The target is a heme-binding protein from Pseudomonas: MLQWQRFIAVGTPILIQRDTRVGPHNADAARRKAYTALSTKTATRLLAEKARQNPEAANLNTLPELLLLGGGVPLYEGDALVGAFGVAGAGGAAQDEQCATEAALAIGLKTNP

The starting design is a 65-residue minibinder: QEEELAEKLYEVIRNLYEKSSDAIVFNIPKEGGSKRLRRILEKLASSDDPDIRIQASEEFLRSLQ

Here is the predicted structure of the unmutated complex.
């Protein structure tokens, strides 16, 4: 089986939420943003930008596991991809991404190699 | 050292929730990830803070053994 016939299998999600009353749509969005960033090795805001500018990249929007909306970032330790972080509910795609980036940097990780 | 980083991550998450963040997800690859990051997340997942609900998959928790 060629590895390019599907995304590389992603790991195990860890959901952290403020309160059980948090809307399930934001929990699902954060999960899909982390999944997307891990699978593509790309911040989901940047991926959304690429999809708007390139019709072939726009096909990624048809994959139900992905969410091309800012707030997901890959996590790097040096040049090694070690995980991904997704945030939803911080007030918009740019603010979601800023929060994700701040969390990564606080523990010594980068969001690009 | 990992305990200090877990405390820093916890504080960052608390500050993010002050900015009205609703949900935060880490996704860690089954292979090729960081054992240090996994241990940091394990300590975070063990938190009993009533203001933060941490739901880790059974697969992740078993992978830390």
């Amino acid at each position: 089986m060629l590895q390019w016939q599907r995304f590389i299998a992603v790991g195990t999600p860890i959901l952290i939420q403020r309160d059980t009353r948090v809307g399930p749509h934001n929990a699902d969005a954060a999960r899909r943003k982390a999944y997307t960033a891990l699978s593509t090795k790309t911040a989901t805001r940047l991926l959304a930008e690429k999809a708007r500018q390139n019709p072939e990249a726009a096909n990624l929007n048809t994959l139900p596991e992905l969410l091309l909306l800012g707030g997901g970032v890959p996590l790097y330790e040096g040049d090694a991809l070690v995980g991904a972080f997704g945030v939803a509910g911080a007030g918009g795609a740019a603010q979601d991404e800023q929060c994700a980036t701040e969390a990564a940097l606080a523990i010594g990780l980068k969001t690009n190699p | 050292q990992e305990e200090e980083l877990a405390e820093k991550l916890y504080e960052v998450i608390r500050n993010l929730y002050e900015k009205s963040s609703d949900a935060i997800v880490f996704n860690i690859p089954k292979e090729g990830g960081s054992k240090r990051l996994r241990r940091i997340l394990e300590k975070l997942a063990s938190s009993d803070d009533p203001d933060i609900r941490i739901q880790a998959s059974e697969e992740f928790l078993r992978s830390l053994q």

The site is a largely hydrophobic stretch of target strands, including I14, I16, F85 and V87, flanked by helices. The binder's first strand pairs with target backbone on both sides, its second strand adds further hydrogen bonds, and its helices pack alongside.

All structures and binding outcomes here are computed rather than measured. Below, residues belong to the binder unless marked as the target's.

## Step 1: positions 26 and 27

Problem: With F to H at position 26 and N to I at position 27, is predicted binding better, worse or the same as at the start?

Solution: Far better, and this becomes the current lead. The pose shifts, and the first strand slips along by one residue. I27 takes over F26's backbone bond to target I14 and its packing against target F85. H26 now pairs with target G86 and lies against target A30, R31 and A34. The new register may suit the site better, though neither change is tested alone.

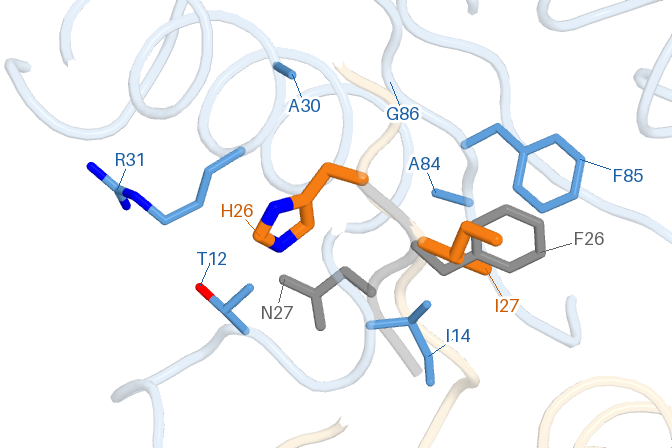
F to H at position 26 and N to I at position 27, with old side chains gray, new ones orange, and target residues including I14, R31 and F85 blue. Here and below, any dashes link polar atoms that lie close in one sampled model; the description keeps to bonds found in a majority of the models.

## Step 2: positions 9, 12, 51 and 55

Problem: Do L to V at position 9, V to F at 12, D to E at 51 and Q to E at 55 improve on the current lead?

Solution: No, the predicted binder is poorer. In the first helix, the shorter V9 keeps target I107 but no longer reaches target F85 and A103. Loop residue 51 loses its salt bridge to target R18. Either loss could outweigh F12's added contact with target C99.

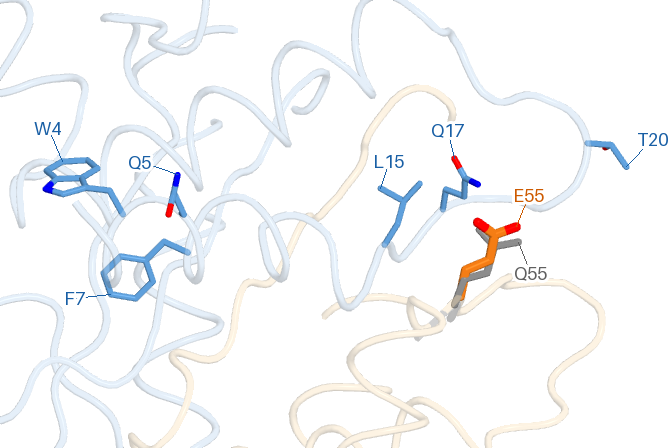
Q to E at position 55, with target L15 and Q17.

## Step 3: positions 36, 37, 53 and 55

Problem: Label this variant gain, loss or neutral: R to H at position 36, L to V at 37, R to K at 53 and Q to R at 55.

Solution: A predicted loss. Positions 37, 53 and 55 keep their contacts, but H36 in the second helix gives up the salt bridge to target E77. Histidine, shorter than arginine and mostly uncharged, is a plausible cause.

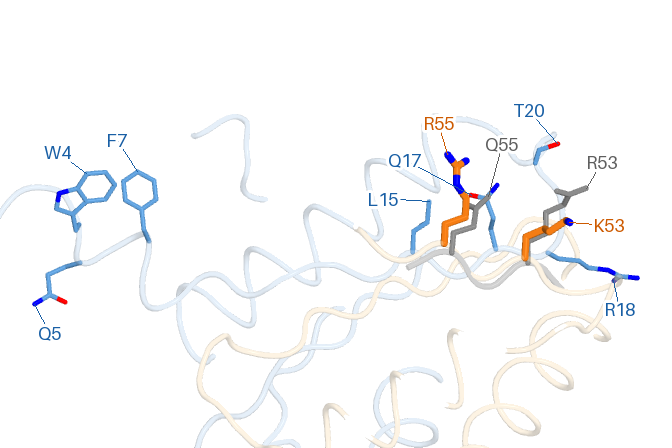
R to K at position 53 and Q to R at position 55, with target L15 and Q17.

## Step 4: positions 12 and 55

Problem: Predict how V to T at position 12 and Q to E at 55 affect complex formation.

Solution: It is predicted to be about unaffected. Threonine, shaped like valine, still rests on target E102 and A103. E55 loses its steady backbone bond to target L15 at little apparent cost, suggesting that it does not explain step 2 by itself.

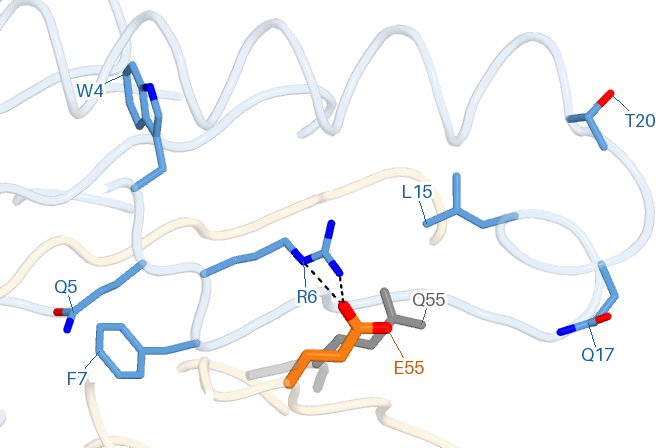
Q to E at position 55, with target F7, L15 and Q17.

## Step 5: position 56

Problem: Does A to V at position 56 outperform the current lead?

Solution: No, they are predicted to perform alike. This second-strand alanine only grazes target P13 and I14, and the larger valine finds no lasting contact.

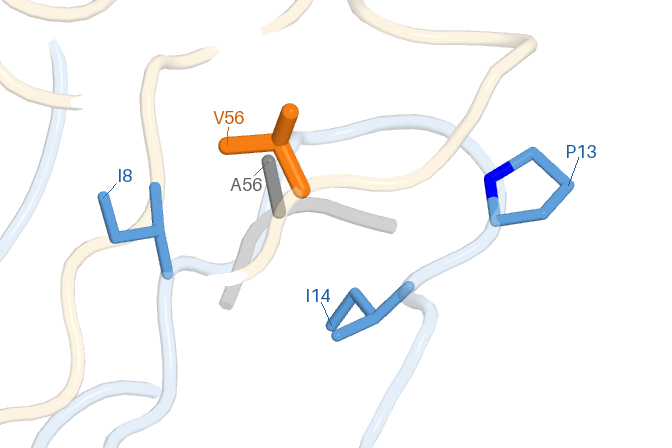
A to V at position 56, with target I8, P13 and I14.

## Step 6: positions 17, 25, 37 and 58

Problem: How would you describe the impact of Y to W at position 17, V to A at 25, L to M at 37 and E to R at 58?

Solution: Strongly negative, the prediction says. In the first strand, A25 keeps its backbone pairing but loses valine's packing on target I16 and V87, possibly leaving a hollow. W17 drops a hydrogen bond to target I16, M37 trades target L109 for L75, and position 58 stays off the interface.

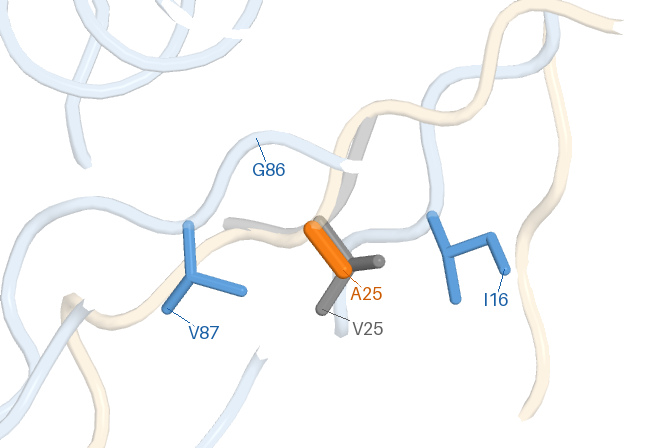
V to A at position 25, with target I16, G86 and V87.

## Step 7: positions 5, 23, 51 and 53

Problem: Is binding better, worse or the same with L to M at position 5, A to E at 23, D to A at 51 and R to H at 53?

Solution: Far worse, as modelled. A51 cannot form the salt bridge to target R18, and loop residue E23 presses a charge against target G89 and A90, which offer no countercharge. Both may contribute, while M5 and H53 retain the earlier contacts.

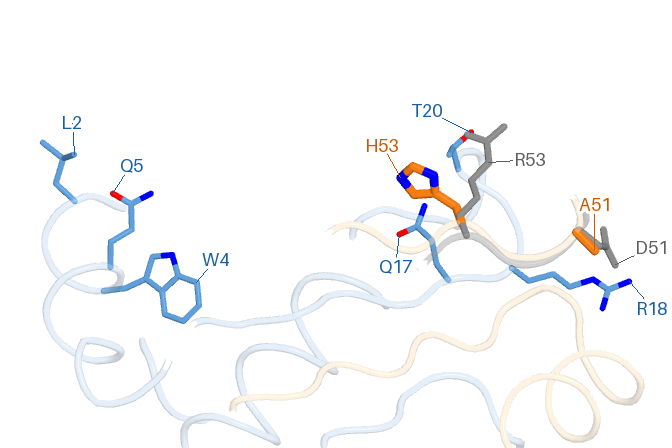
R to H at position 53 and D to A at position 51, with target Q17 and R18.

## Step 8: positions 24 and 49

Problem: Do I to V at position 24 and D to S at 49 make a better binder?

Solution: No, it is predicted to be on par with the current lead. V24 preserves the first strand's backbone bond to target A88 and its packing on target N26, A27 and A30. Loop position 49 has no stable contact either way.

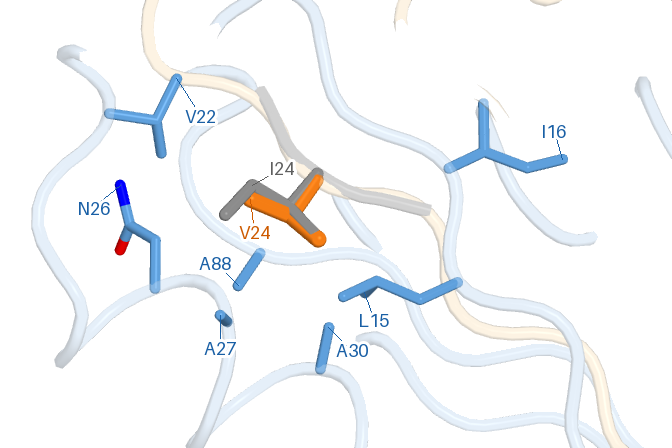
I to V at position 24, with target N26, A27, A30 and A88.

## Step 9: positions 16 and 30

Problem: Is L to F at position 16 with K to E at 30 a gain, a loss or neutral?

Solution: A computed loss. In the first helix, F16 trades target A90 for E102. In the first strand, E30 keeps its backbone bond to target V82 but leaves target L81. The bulky ring, the shorter acidic side chain or both may fit less well.

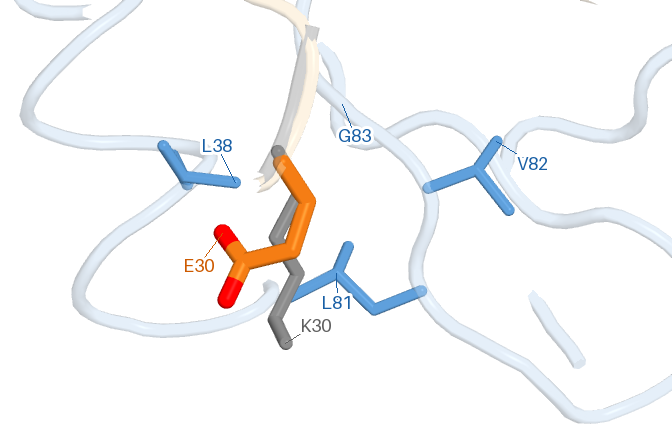
K to E at position 30, with target L38, L81 and V82.

## Step 10: position 25

Problem: Predict the effect of V to F at position 25 on complex formation.

Solution: It is predicted to be favoured, and this variant becomes the current lead. Valine packs against target I16 and V87, whereas phenylalanine reaches target F85, V87, C99 and A103 with its backbone pairing intact. The ring probably fills hydrophobic space between the target's sheet and helix.

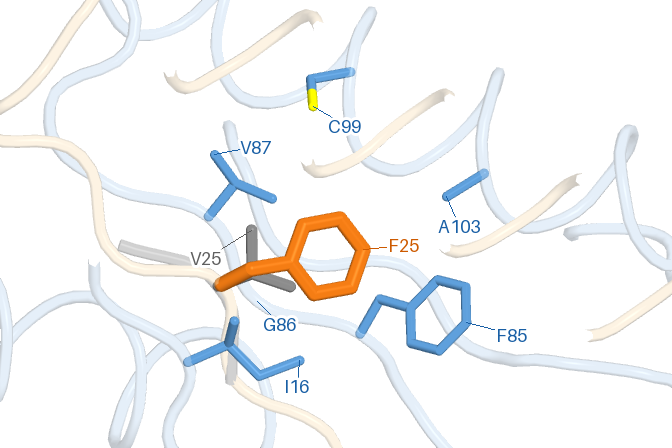
V to F at position 25, with target F85, V87, C99 and A103.

## Step 11: positions 24 and 48

Problem: Does I to R at position 24 with D to S at 48 outperform the current lead?

Solution: No, their modelled binding is alike. R24 gives up packing on target L15 and A30 but hydrogen-bonds to target Q17 and the backbone of target D19 and V22, perhaps an even trade. Loop position 48 remains out of steady contact.

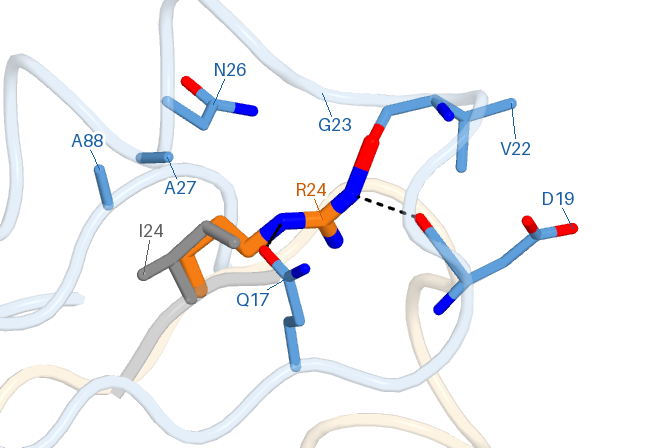
I to R at position 24, with target Q17, D19 and V22.

## Step 12: positions 9 and 60

Problem: What is the impact of L to A at position 9 and F to M at 60?

Solution: Predicted to be strongly negative. Alanine loses leucine's hold on target F85, A103 and I107, while position 60 in the third helix moves from target A9 and V10 to T12. Step 2 also shortens position 9, hinting that size matters there, though neither step isolates it.

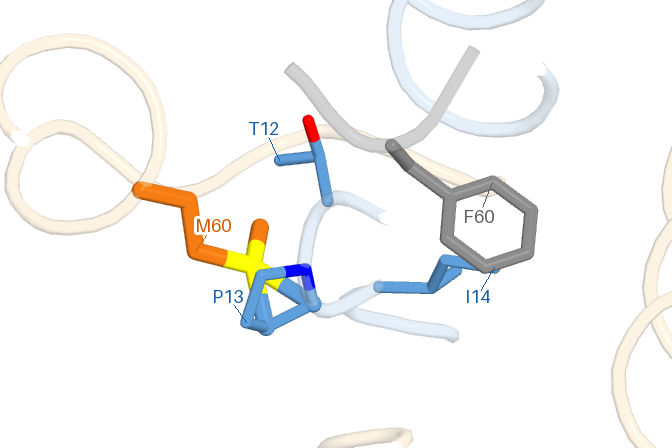
F to M at position 60, with target T12, P13 and I14 and the old binder laid onto the new pose.

## Step 13: position 21

Problem: Is S to P at position 21 better, worse or the same?

Solution: About the same in predicted binding. Serine and proline both merely brush target V22, and this loop seems to accept a stiffer backbone.

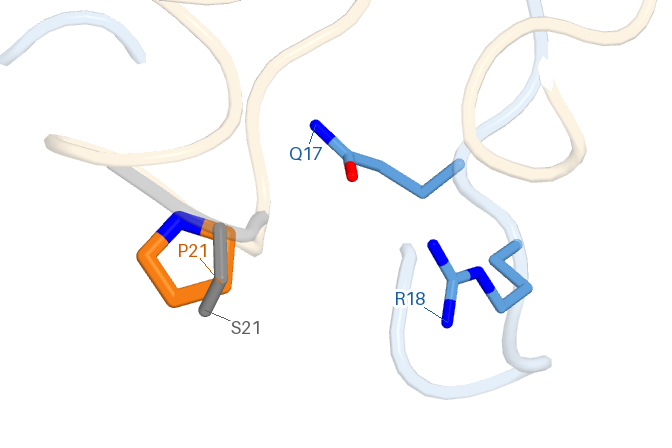
S to P at position 21, with target Q17 and R18.

## Step 14: position 30

Problem: Does K to L at position 30 make a better binder?

Solution: No, the two are computed to be on par. Leucine packs against target L38, L81 and V82 as lysine does, suggesting that lysine's hydrocarbon stem matters more here than its positive charge.

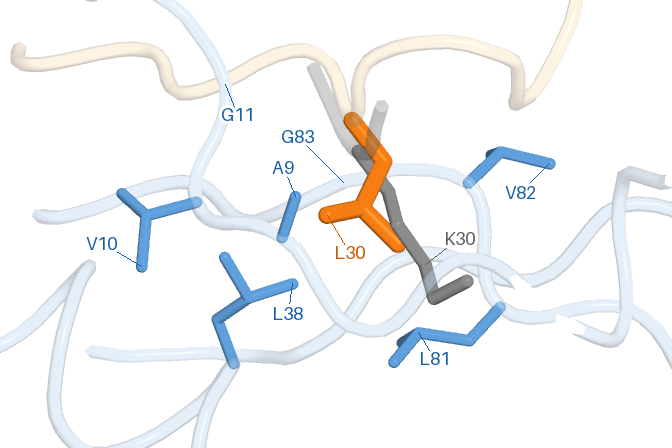
K to L at position 30, with target L38, L81 and V82.

## Step 15: positions 18 and 54

Problem: Label E to R at position 18 with I to L at 54 as gain, loss or neutral.

Solution: Neutral, as predicted. In the second strand, L54 stays on target I16 and adds target I14 without evident benefit. The new arginine in the first helix hardly reaches the target.

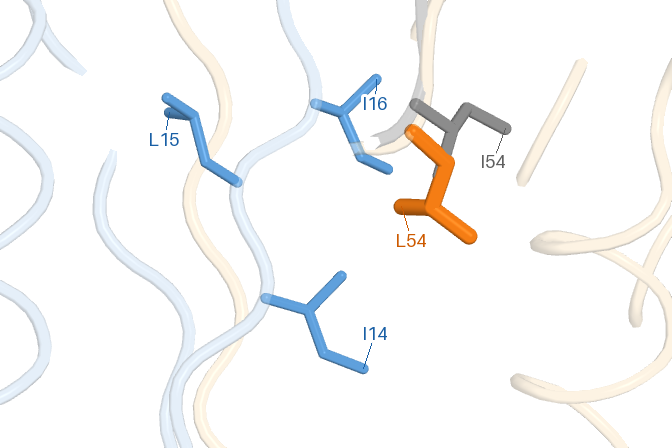
I to L at position 54, with target I14, L15 and I16.

## Step 16: position 44

Problem: Predict what L to A at position 44 does to complex formation.

Solution: It is predicted to be disfavoured. L44 only skims target I16 and alanine makes no steady contact, so direct contacts explain little. The leucine may instead support the binder's fold from the second helix.

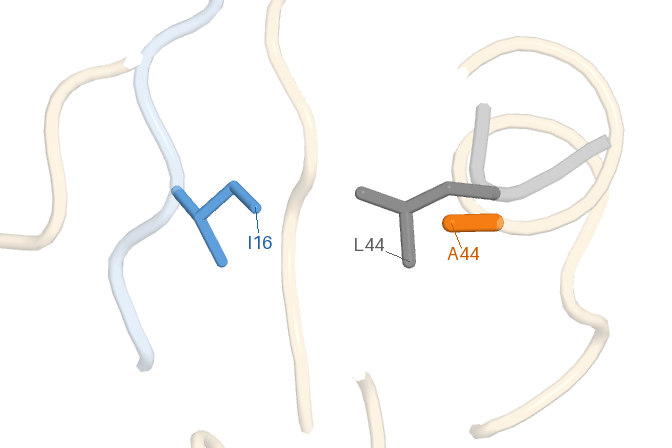
L to A at position 44, with target I16.

## Step 17: positions 17, 21, 22 and 29

Problem: Do Y to F at position 17, S to P at 21, D to N at 22 and P to L at 29 together outperform the current lead?

Solution: Yes, predicted binding improves, and all four are carried forward. L29 gains a backbone hydrogen bond with target T12, plausibly because leucine has the amide hydrogen that proline lacks. F17 loses tyrosine's hydrogen bond but still lies on target I16, Q17 and R18. N22 adds packing on target V22, and P21 stays peripheral. No single change can claim the gain.

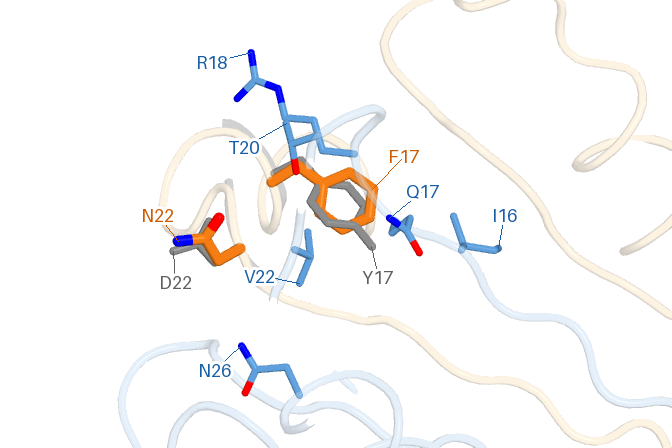
Y to F at position 17 and D to N at position 22, with target I16, R18, V22 and N26.

## Step 18: positions 13 and 60

Problem: How would you describe the impact of I to G at position 13 and F to W at 60?

Solution: Negative, by prediction. G13 loses target I16, W60 leaves target T12 and I14, and the pose shifts, with F25 losing its backbone bond to target I16. Glycine may loosen the first helix, or tryptophan may be too large.

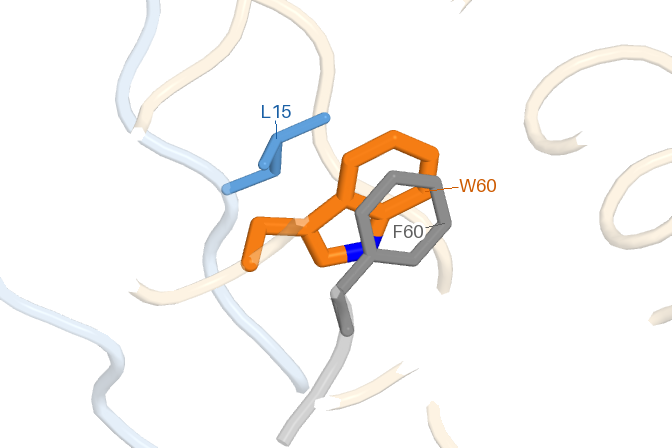
F to W at position 60, with target L15 and the old binder laid onto the new pose.

## Step 19: positions 16 and 31

Problem: Is L to E at position 16 with E to D at 31 better, worse or the same?

Solution: Worse in modelled binding. E16 still meets target A90 and C99, but brings a charge to that nonpolar patch, and F25 loses target F85 and A103. Loop position 31 is marginal before and after, making E16 the likelier cause.

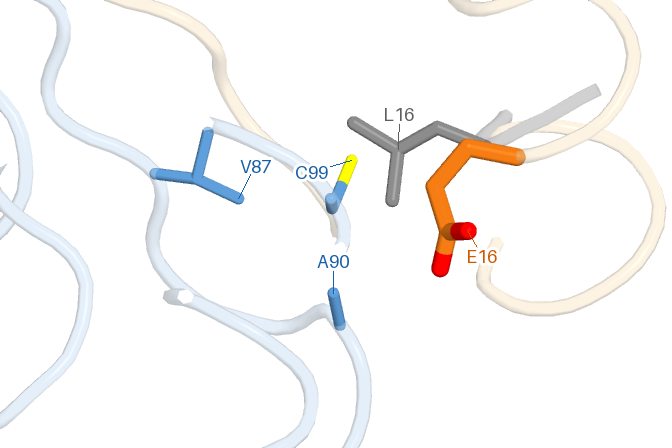
L to E at position 16, with target V87, A90 and C99.

## What the target wants

The best design combines steps 1, 10 and 17 and is predicted to bind far better than the start: QEEELAEKLYEVIRNLFEKSPNAIFHIILKEGGSKRLRRILEKLASSDDPDIRIQASEEFLRSLQ

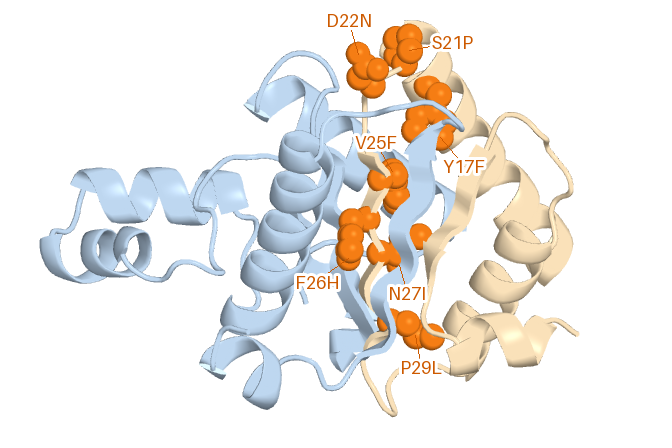
The whole final complex, with the target pale blue, the binder pale orange and side chains that differ from the start as orange spheres.

The predictions favour a first strand that pairs with target backbone from position 24 through 30. It carries phenylalanine at 25 and isoleucine at 27 against target F85, histidine at 26 against target A30 and R31, and a residue able to donate a backbone hydrogen bond at 29. Of these, only F25 shows its benefit in isolation.

Around that strand, they favour hydrophobic L9, I13, L16 and F17 in the first helix, leucine at 44, phenylalanine at 60 and arginine at 36 opposite target E77. There is latitude at 21, 54 and 56, at 24 for valine or arginine, and at 30 for leucine.

They argue against alanine at 44 and, on evidence from combined changes, against shrinking 9, 13 or 25, placing glutamate at 16, 23 or 30, or replacing R36 or D51.